The binder covered a patch on an antibiotic biosynthesis monooxygenase from an unclassified Cupriavidus, where a helical stretch and the loop after it lay beside the edge of a β-sheet. Nonpolar side chains lined the groove between them, with charged groups and backbone atoms exposed around the rim. All structures and binding outcomes here were computed, and none was measured.

The target, possibly one domain of the enzyme: MKPIAIIATITADPGAEAAVRDALMTAVPLVRQEPGCERYELLADIVNERSYVMVERWHSESDLEAHTKSPAFTQLASALAGIAKLSISRLTPMA

The starting design, a 72-residue minibinder: SEEEEVEKIKEEIEEEFEKLLEAAKNPNAPEEIEKYSSRLRKLFKKLKSYSPKYKKEFPEFPQRVYRALYIN

This is the structural model for those sequences.
Amino acid sequence: MKPIAIIATITADPGAEAAVRDALMTAVPLVRQEPGCERYELLADIVNERSYVMVERWHSESDLEAHTKSPAFTQLASALAGIAKLSISRLTPMA
Amino acid sequence: SEEEEVEKIKEEIEEEFEKLLEAAKNPNAPEEIEKYSSRLRKLFKKLKSYSPKYKKEFPEFPQRVYRALYIN
């Protein structure tokens, strides 16, 4: 199985920063318990206070796919819908 | 009516989601993916203005959309 990395950039709409932060913070401990989750680290952009980054590592594509169907993912998606922009990079770990 | 407006938004979400899935088949066209994602985000925002009905009728649409971004 090949590991897969994700860089998710989440940009809150103006005024939604706290709601987006709270939703992301809630997801962290839940997602870290999911099968195959090797890294799930929430970062705040130093310059852009509306921008957050989630650095993820999954044991396999199958584990990532299962994550996208999980209760924690569904809850997070529902909370972010309409108040944040999401940009995803799917990556192969090289080092 | 509110119900008619919600139903139209639901139909638009389904239409834009199908366009997103089609655009995602071409990873070299990020502008199209962003275009449909942006339209969906606005529709979700509009749908949330009807919070009680959104909660009962559309719990799975945000998950489906965000999943498409992760695995396509």

The binder's third helix ran along the groove. Its Y66 lay against target F73, A77, L80 and L86, while Y70 sat among target I6, L64, T68, F73 and I88 and hydrogen-bonded to E56. From the second helix, K48 bonded to the target backbone at S78, A79 and A81, and E34 formed a salt bridge with target K85. Each variant was made from, and compared with, the best design so far, called the working design.

Given K48R/Y66F/I71L, the model expected improved binding. Binder R48 kept the lysine's backbone hydrogen bonds and also touched target I83. F66 kept the tyrosine's nonpolar neighbours, suggesting that the hydroxyl was dispensable. L71 gave up a backbone bond to target R90 but settled against L64, E65 and T68, and binder R67 gained a bond to the backbone of target E65. No single mutation could be credited, and all three entered the working design.

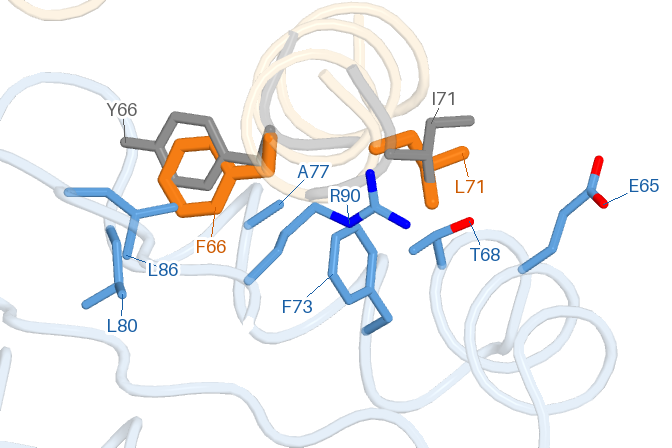
Y66F and I71L near target E65, T68, F73 and L86, with old side chains gray, new ones orange and target residues blue. Throughout, dashed lines are the polar contacts of just the one model drawn; the text counts only contacts that most of the models share.

In the event of K45H/P59Y/P62L/Q63T, predicted affinity dropped sharply. The model could not place this binder reliably, so explanations rested on the old contacts. Binder P62 had fitted against target A77, S78 and A81, where leucine may have been too bulky. Threonine was perhaps too short to repeat Q63's bond to the backbone of target T68. The variant was dropped.

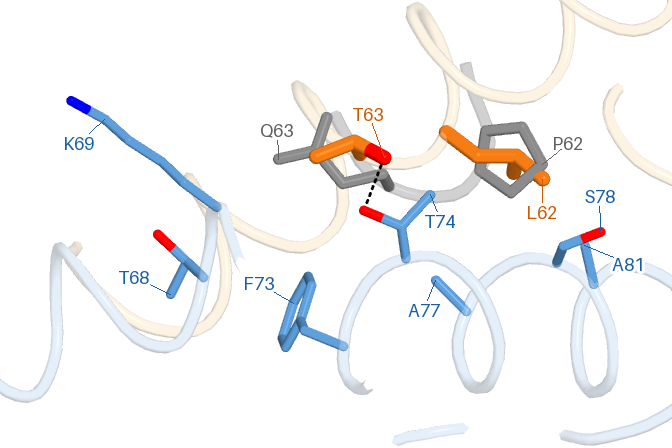
P62L and Q63T beside target T68, F73, T74, A77 and S78.

Under F44N/Q63E/L69Q/L71M, interaction with the target was predicted to be strongly disfavoured, with no dependable docking, and the variant was rejected. Polar amides replaced binder F44 and L69, which had covered target A81 and L86. Glutamate at 63 also lacked the amide hydrogens with which glutamine could donate a bond to the target backbone. Any of these might have contributed.

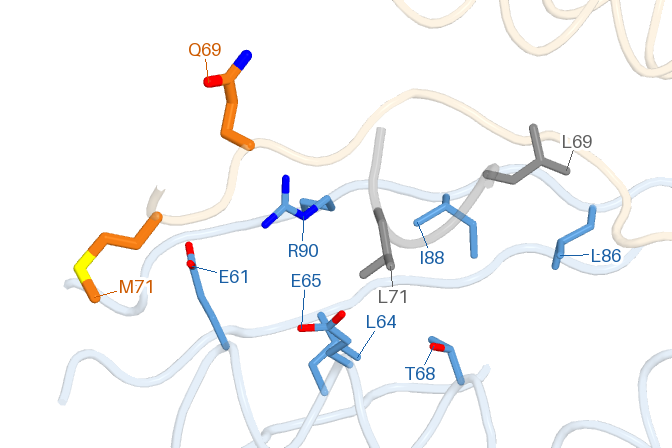
L71M and L69Q, laid onto the earlier design's pose, near target L64, E65, T68 and L86.

With F44Y/L71E in place, modelled binding fell steeply and the binder's position became uncertain. Binder L71 had rested on target L64, E65 and T68, so glutamate plausibly spoiled nonpolar packing while bringing negative charge toward E65. The hydroxyl added to binder F44, near target A81, was not tested separately. Neither mutation was kept.

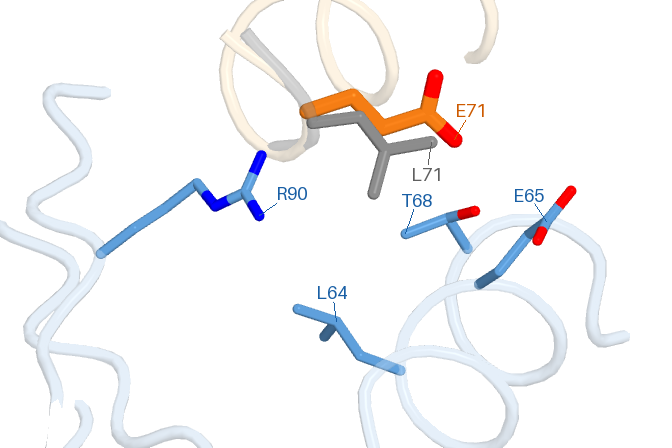
L71E beside target L64, E65, T68 and R90.

The E34P/R67M variant, modelled with the target, was seemingly a weaker binder and was set aside. Proline at 34 removed the salt bridge to target K85 and may have strained the second helix. Binder M67 still lay against target T68 and K69, but lost arginine's salt bridge and backbone bond to E65 and its hydrogen bond to T68. Relief of the repulsion from target K69 apparently did not cover these losses.

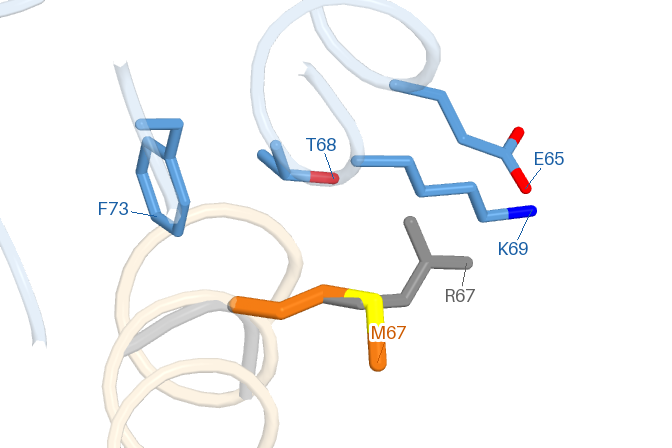
R67M beside target E65, T68, K69 and F73.

Given K45T/Q63M/Y70I, the model expected greatly diminished binding and offered no trustworthy complex. Binder Y70 had reached across the groove to target E56, and the shorter, β-branched isoleucine may have filled that space poorly. Methionine at 63 could not replace glutamine's hydrogen bond, and threonine shortened the side chain facing target G82. The working design stood.

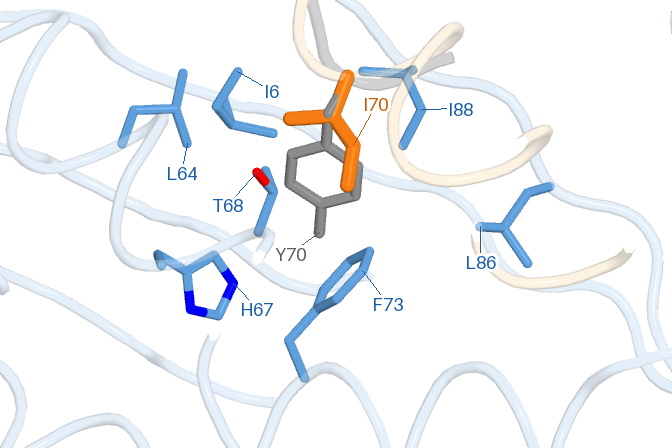
Y70I among target I6, L64, T68, F73 and I88.

In the event of E34D/L71W, computed affinity decreased greatly, so neither mutation was retained. Aspartate preserved the charge at binder position 34 but, being shorter, no longer held target K85. W71 lay against target E61, L64 and E65, losing leucine's contact with T68. Binder R67 also lost its backbone bond to target E65, and Y70 its packing against E56, suggesting that the large ring disturbed this end of the helix.

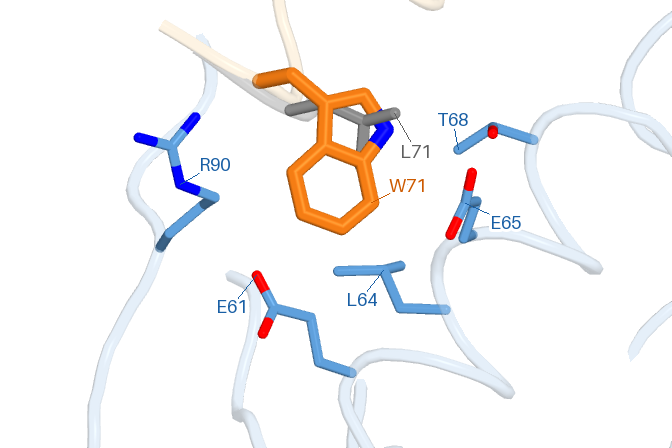
L71W beside target E61, L64, E65 and T68.

Under F66H/L71H, the predicted interaction was heavily disfavoured, and no convincing arrangement emerged. Both mutations put a polar imidazole where a hydrocarbon had been, at binder 66 against target F73, A77, L80 and L86, and at 71 against L64, E65 and T68. Burying such rings without good hydrogen-bond partners was a likely cost. The variant was discarded.

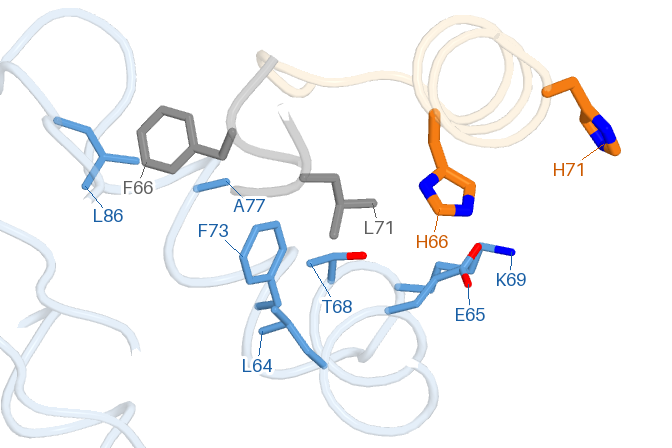
F66H and L71H, laid onto the earlier design's pose, near target L64, T68, F73 and L86.

With R41G/K45M/L69Y/Y70F in place, predicted binding fell a long way, leaving the complex poorly defined. Glycine removed binder R41's contact with target G82 and K85 and may have loosened the second helix, while tyrosine at 69 could have crowded target L86. F70 could not bond to target E56, but its share of the loss was unknown. None of these was carried forward.

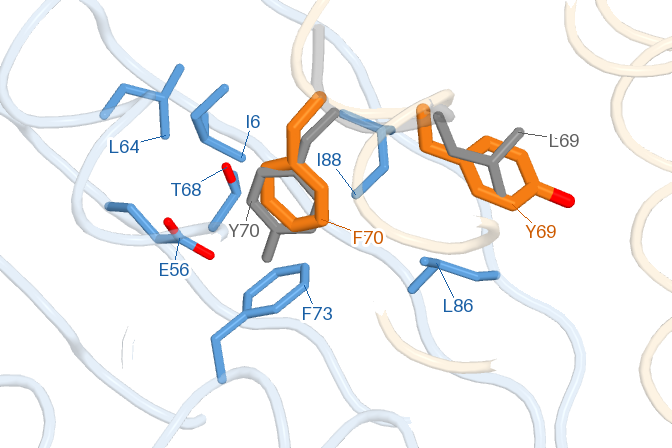
Y70F and L69Y near target I6, E56, F73, L86 and I88.

The P59T/Y70M variant was, in the model, a much stronger binder and became the working design. Binder M70 gave up the hydrogen bond to target E56, yet packed against I6, L64, T68 and I88 and made a backbone bond to R90. A flexible, unbranched side chain may have suited the groove better than a rigid ring. T59 only grazed target T74 and S78, but neighbouring binder F58 now bonded through the backbone to S78 and rested on A81. Removing proline perhaps let this part of the helix settle closer, so either mutation could have driven the gain.

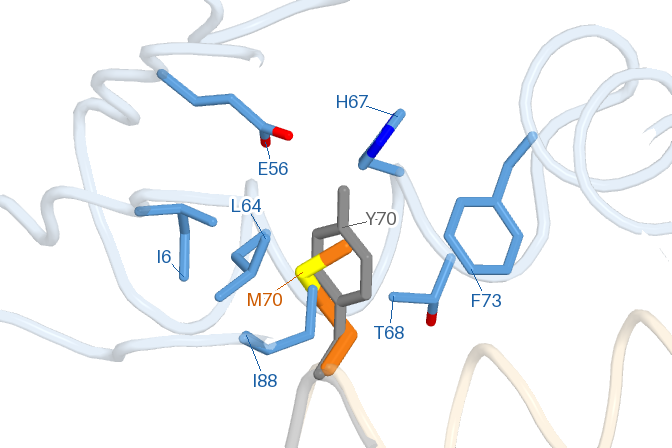
Y70M among target I6, E56, L64, T68 and I88.

Given R41W/K45R/P62S/L71E, the model expected severely diminished binding. Binder W41 lost arginine's salt bridge to target D13, although R45 supplied a replacement, and S62 touched only target A77. E71 scarcely met the target, and binder R67 lost its salt bridge and backbone bond to target E65. This fitted the earlier suspicion that an acid was unwelcome at 71. The variant was rejected.

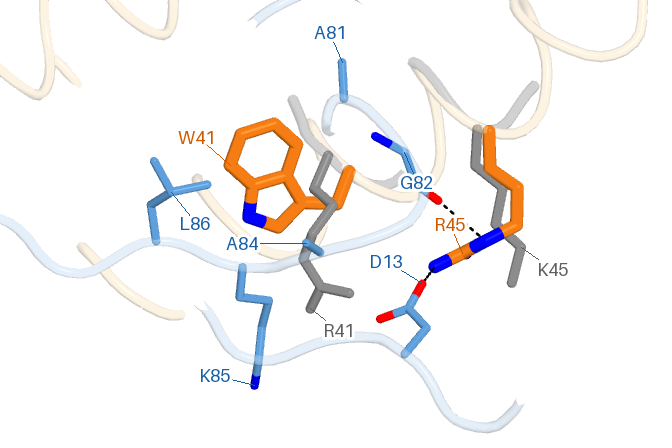
R41W and K45R near target D13, G82 and K85.

In the event of F44Y/F58L/Q63T/M70G, modelled affinity declined steeply, with no credible placement of the binder. Glycine removed the side chain that had filled the groove at target I6, L64, T68 and I88, probably leaving a cavity. Both binder phenylalanines touching target A81 were altered too, and position 63 again lost its glutamine. The working design was unchanged.

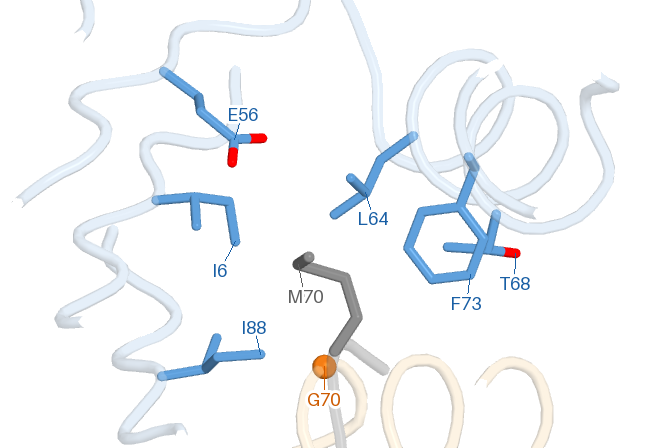
M70G among target I6, L64, T68, F73 and I88.

Under E16N/S37T/Y54F/P62A, interaction with the target was predicted to be favoured, and all four mutations were kept. Binder positions 16, 37 and 54 made no lasting target contact before or after. A62 touched only target A77, but binder T59 now hydrogen-bonded to S78, and F58 exchanged its backbone bond to S78 for packing. Much the same rearrangement had accompanied P62S, so contacts alone did not explain the gain. Alanine's preference for helices may have helped, as may the other mutations indirectly.

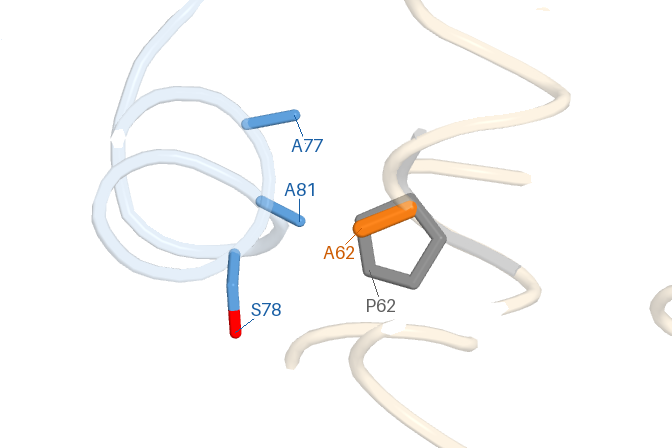
P62A beside target A77, S78 and A81.

With R48M/F66Y/M70K in place, computed binding fell drastically, and the model found no secure fit. Methionine could not repeat binder R48's bonds to the target backbone at S78, A79 and A81, and lysine at 70 brought a charge to a largely nonpolar groove. Tyrosine at 66 had been accommodated in the starting design, making it a less obvious suspect. The variant was dropped.

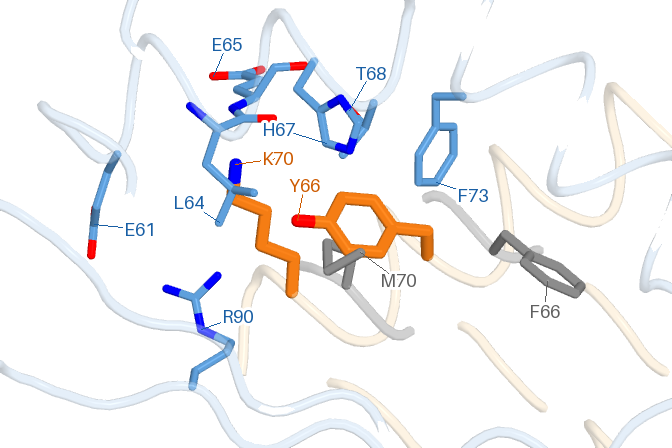
F66Y and M70K, laid onto the earlier design's pose, near target L64, T68, F73 and R90.

The K45R/R48H/F58W/M70I variant appeared in the model to be a far weaker binder and was not retained. Binder R45 gained a salt bridge to target D13, and W58 hydrogen-bonded to S78. I70 remained in the groove but traded target I6 for L64. H48, however, lost steady contact altogether. Arginine there had probably capped the free carbonyls at the end of the target helix, and the new bonds apparently did not compensate for the losses.

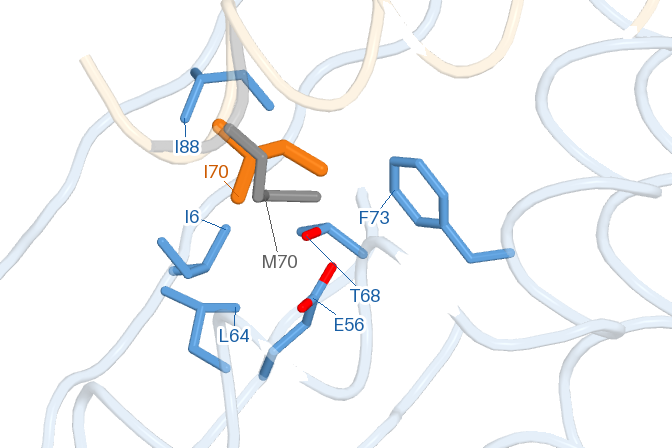
M70I among target I6, L64, T68, F73 and I88.

Given E34T/R48K/F66N/R67Q, the model expected diminished binding, and the working design stayed. Binder N66 still touched target F73 and A77 but no longer reached L80, A81 or L86. Q67 kept a hydrogen bond to target T68 while losing E65, and K48 merely brushed the backbone that arginine had bonded. E34 had by then hardly touched target K85, so its replacement probably mattered less.

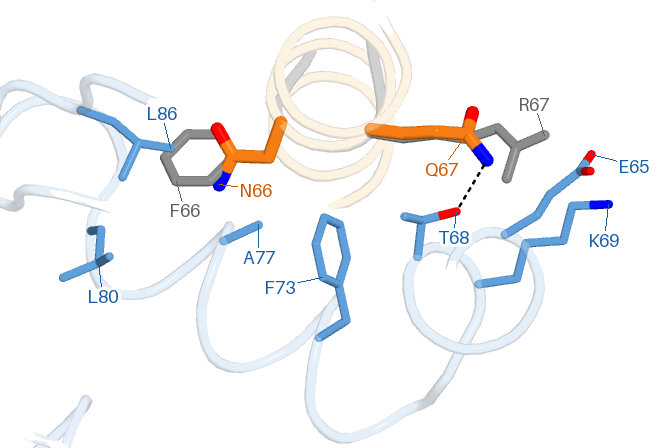
F66N and R67Q near target E65, T68, F73, L80 and L86.

The best design overall combined K48R/Y66F/I71L, P59T/Y70M and E16N/S37T/Y54F/P62A. It was predicted to bind far better than the start, with a confidently modelled interface.

Its sequence: SEEEEVEKIKEEIEENFEKLLEAAKNPNAPEEIEKYTSRLRKLFKKLRSYSPKFKKEFTEFAQRVFRALMLN

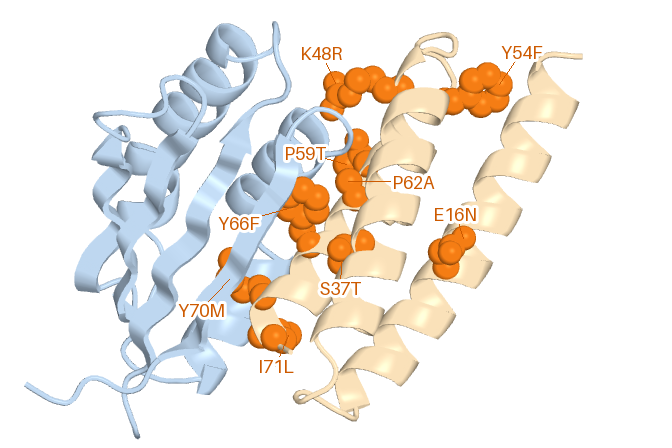
The whole final complex, with the target pale blue, the binder pale orange and side chains that differ from the start as orange spheres.

Because mutations always came in groups, the preferences of individual positions remained inferences. The predictions favoured a nonpolar face on the binder's third helix: phenylalanine at 66 against target F73, A77, L80 and L86, flexible methionine at 70 against I6, T68, F73 and I88, and leucine at 71 against L64, E65 and T68. Earlier in that helix, they favoured F58, T59 and a small A62, in place of the prolines at 59 and 62, along target A77, S78 and A81.

Around this core, they favoured long hydrogen-bond donors: binder R48 for the target backbone at S78, A79 and A81, Q63 for the backbone of T68, and R67 for E65. Binder R41, F44 and K45 completed the cover over target A81, G82 and K85. The changes to avoid, by these predictions, were histidine or asparagine at 66, glycine, lysine or isoleucine at 70, acid or bulky rings at 71, and any that took away the reach or hydrogen bonding of positions 48, 63 and 67.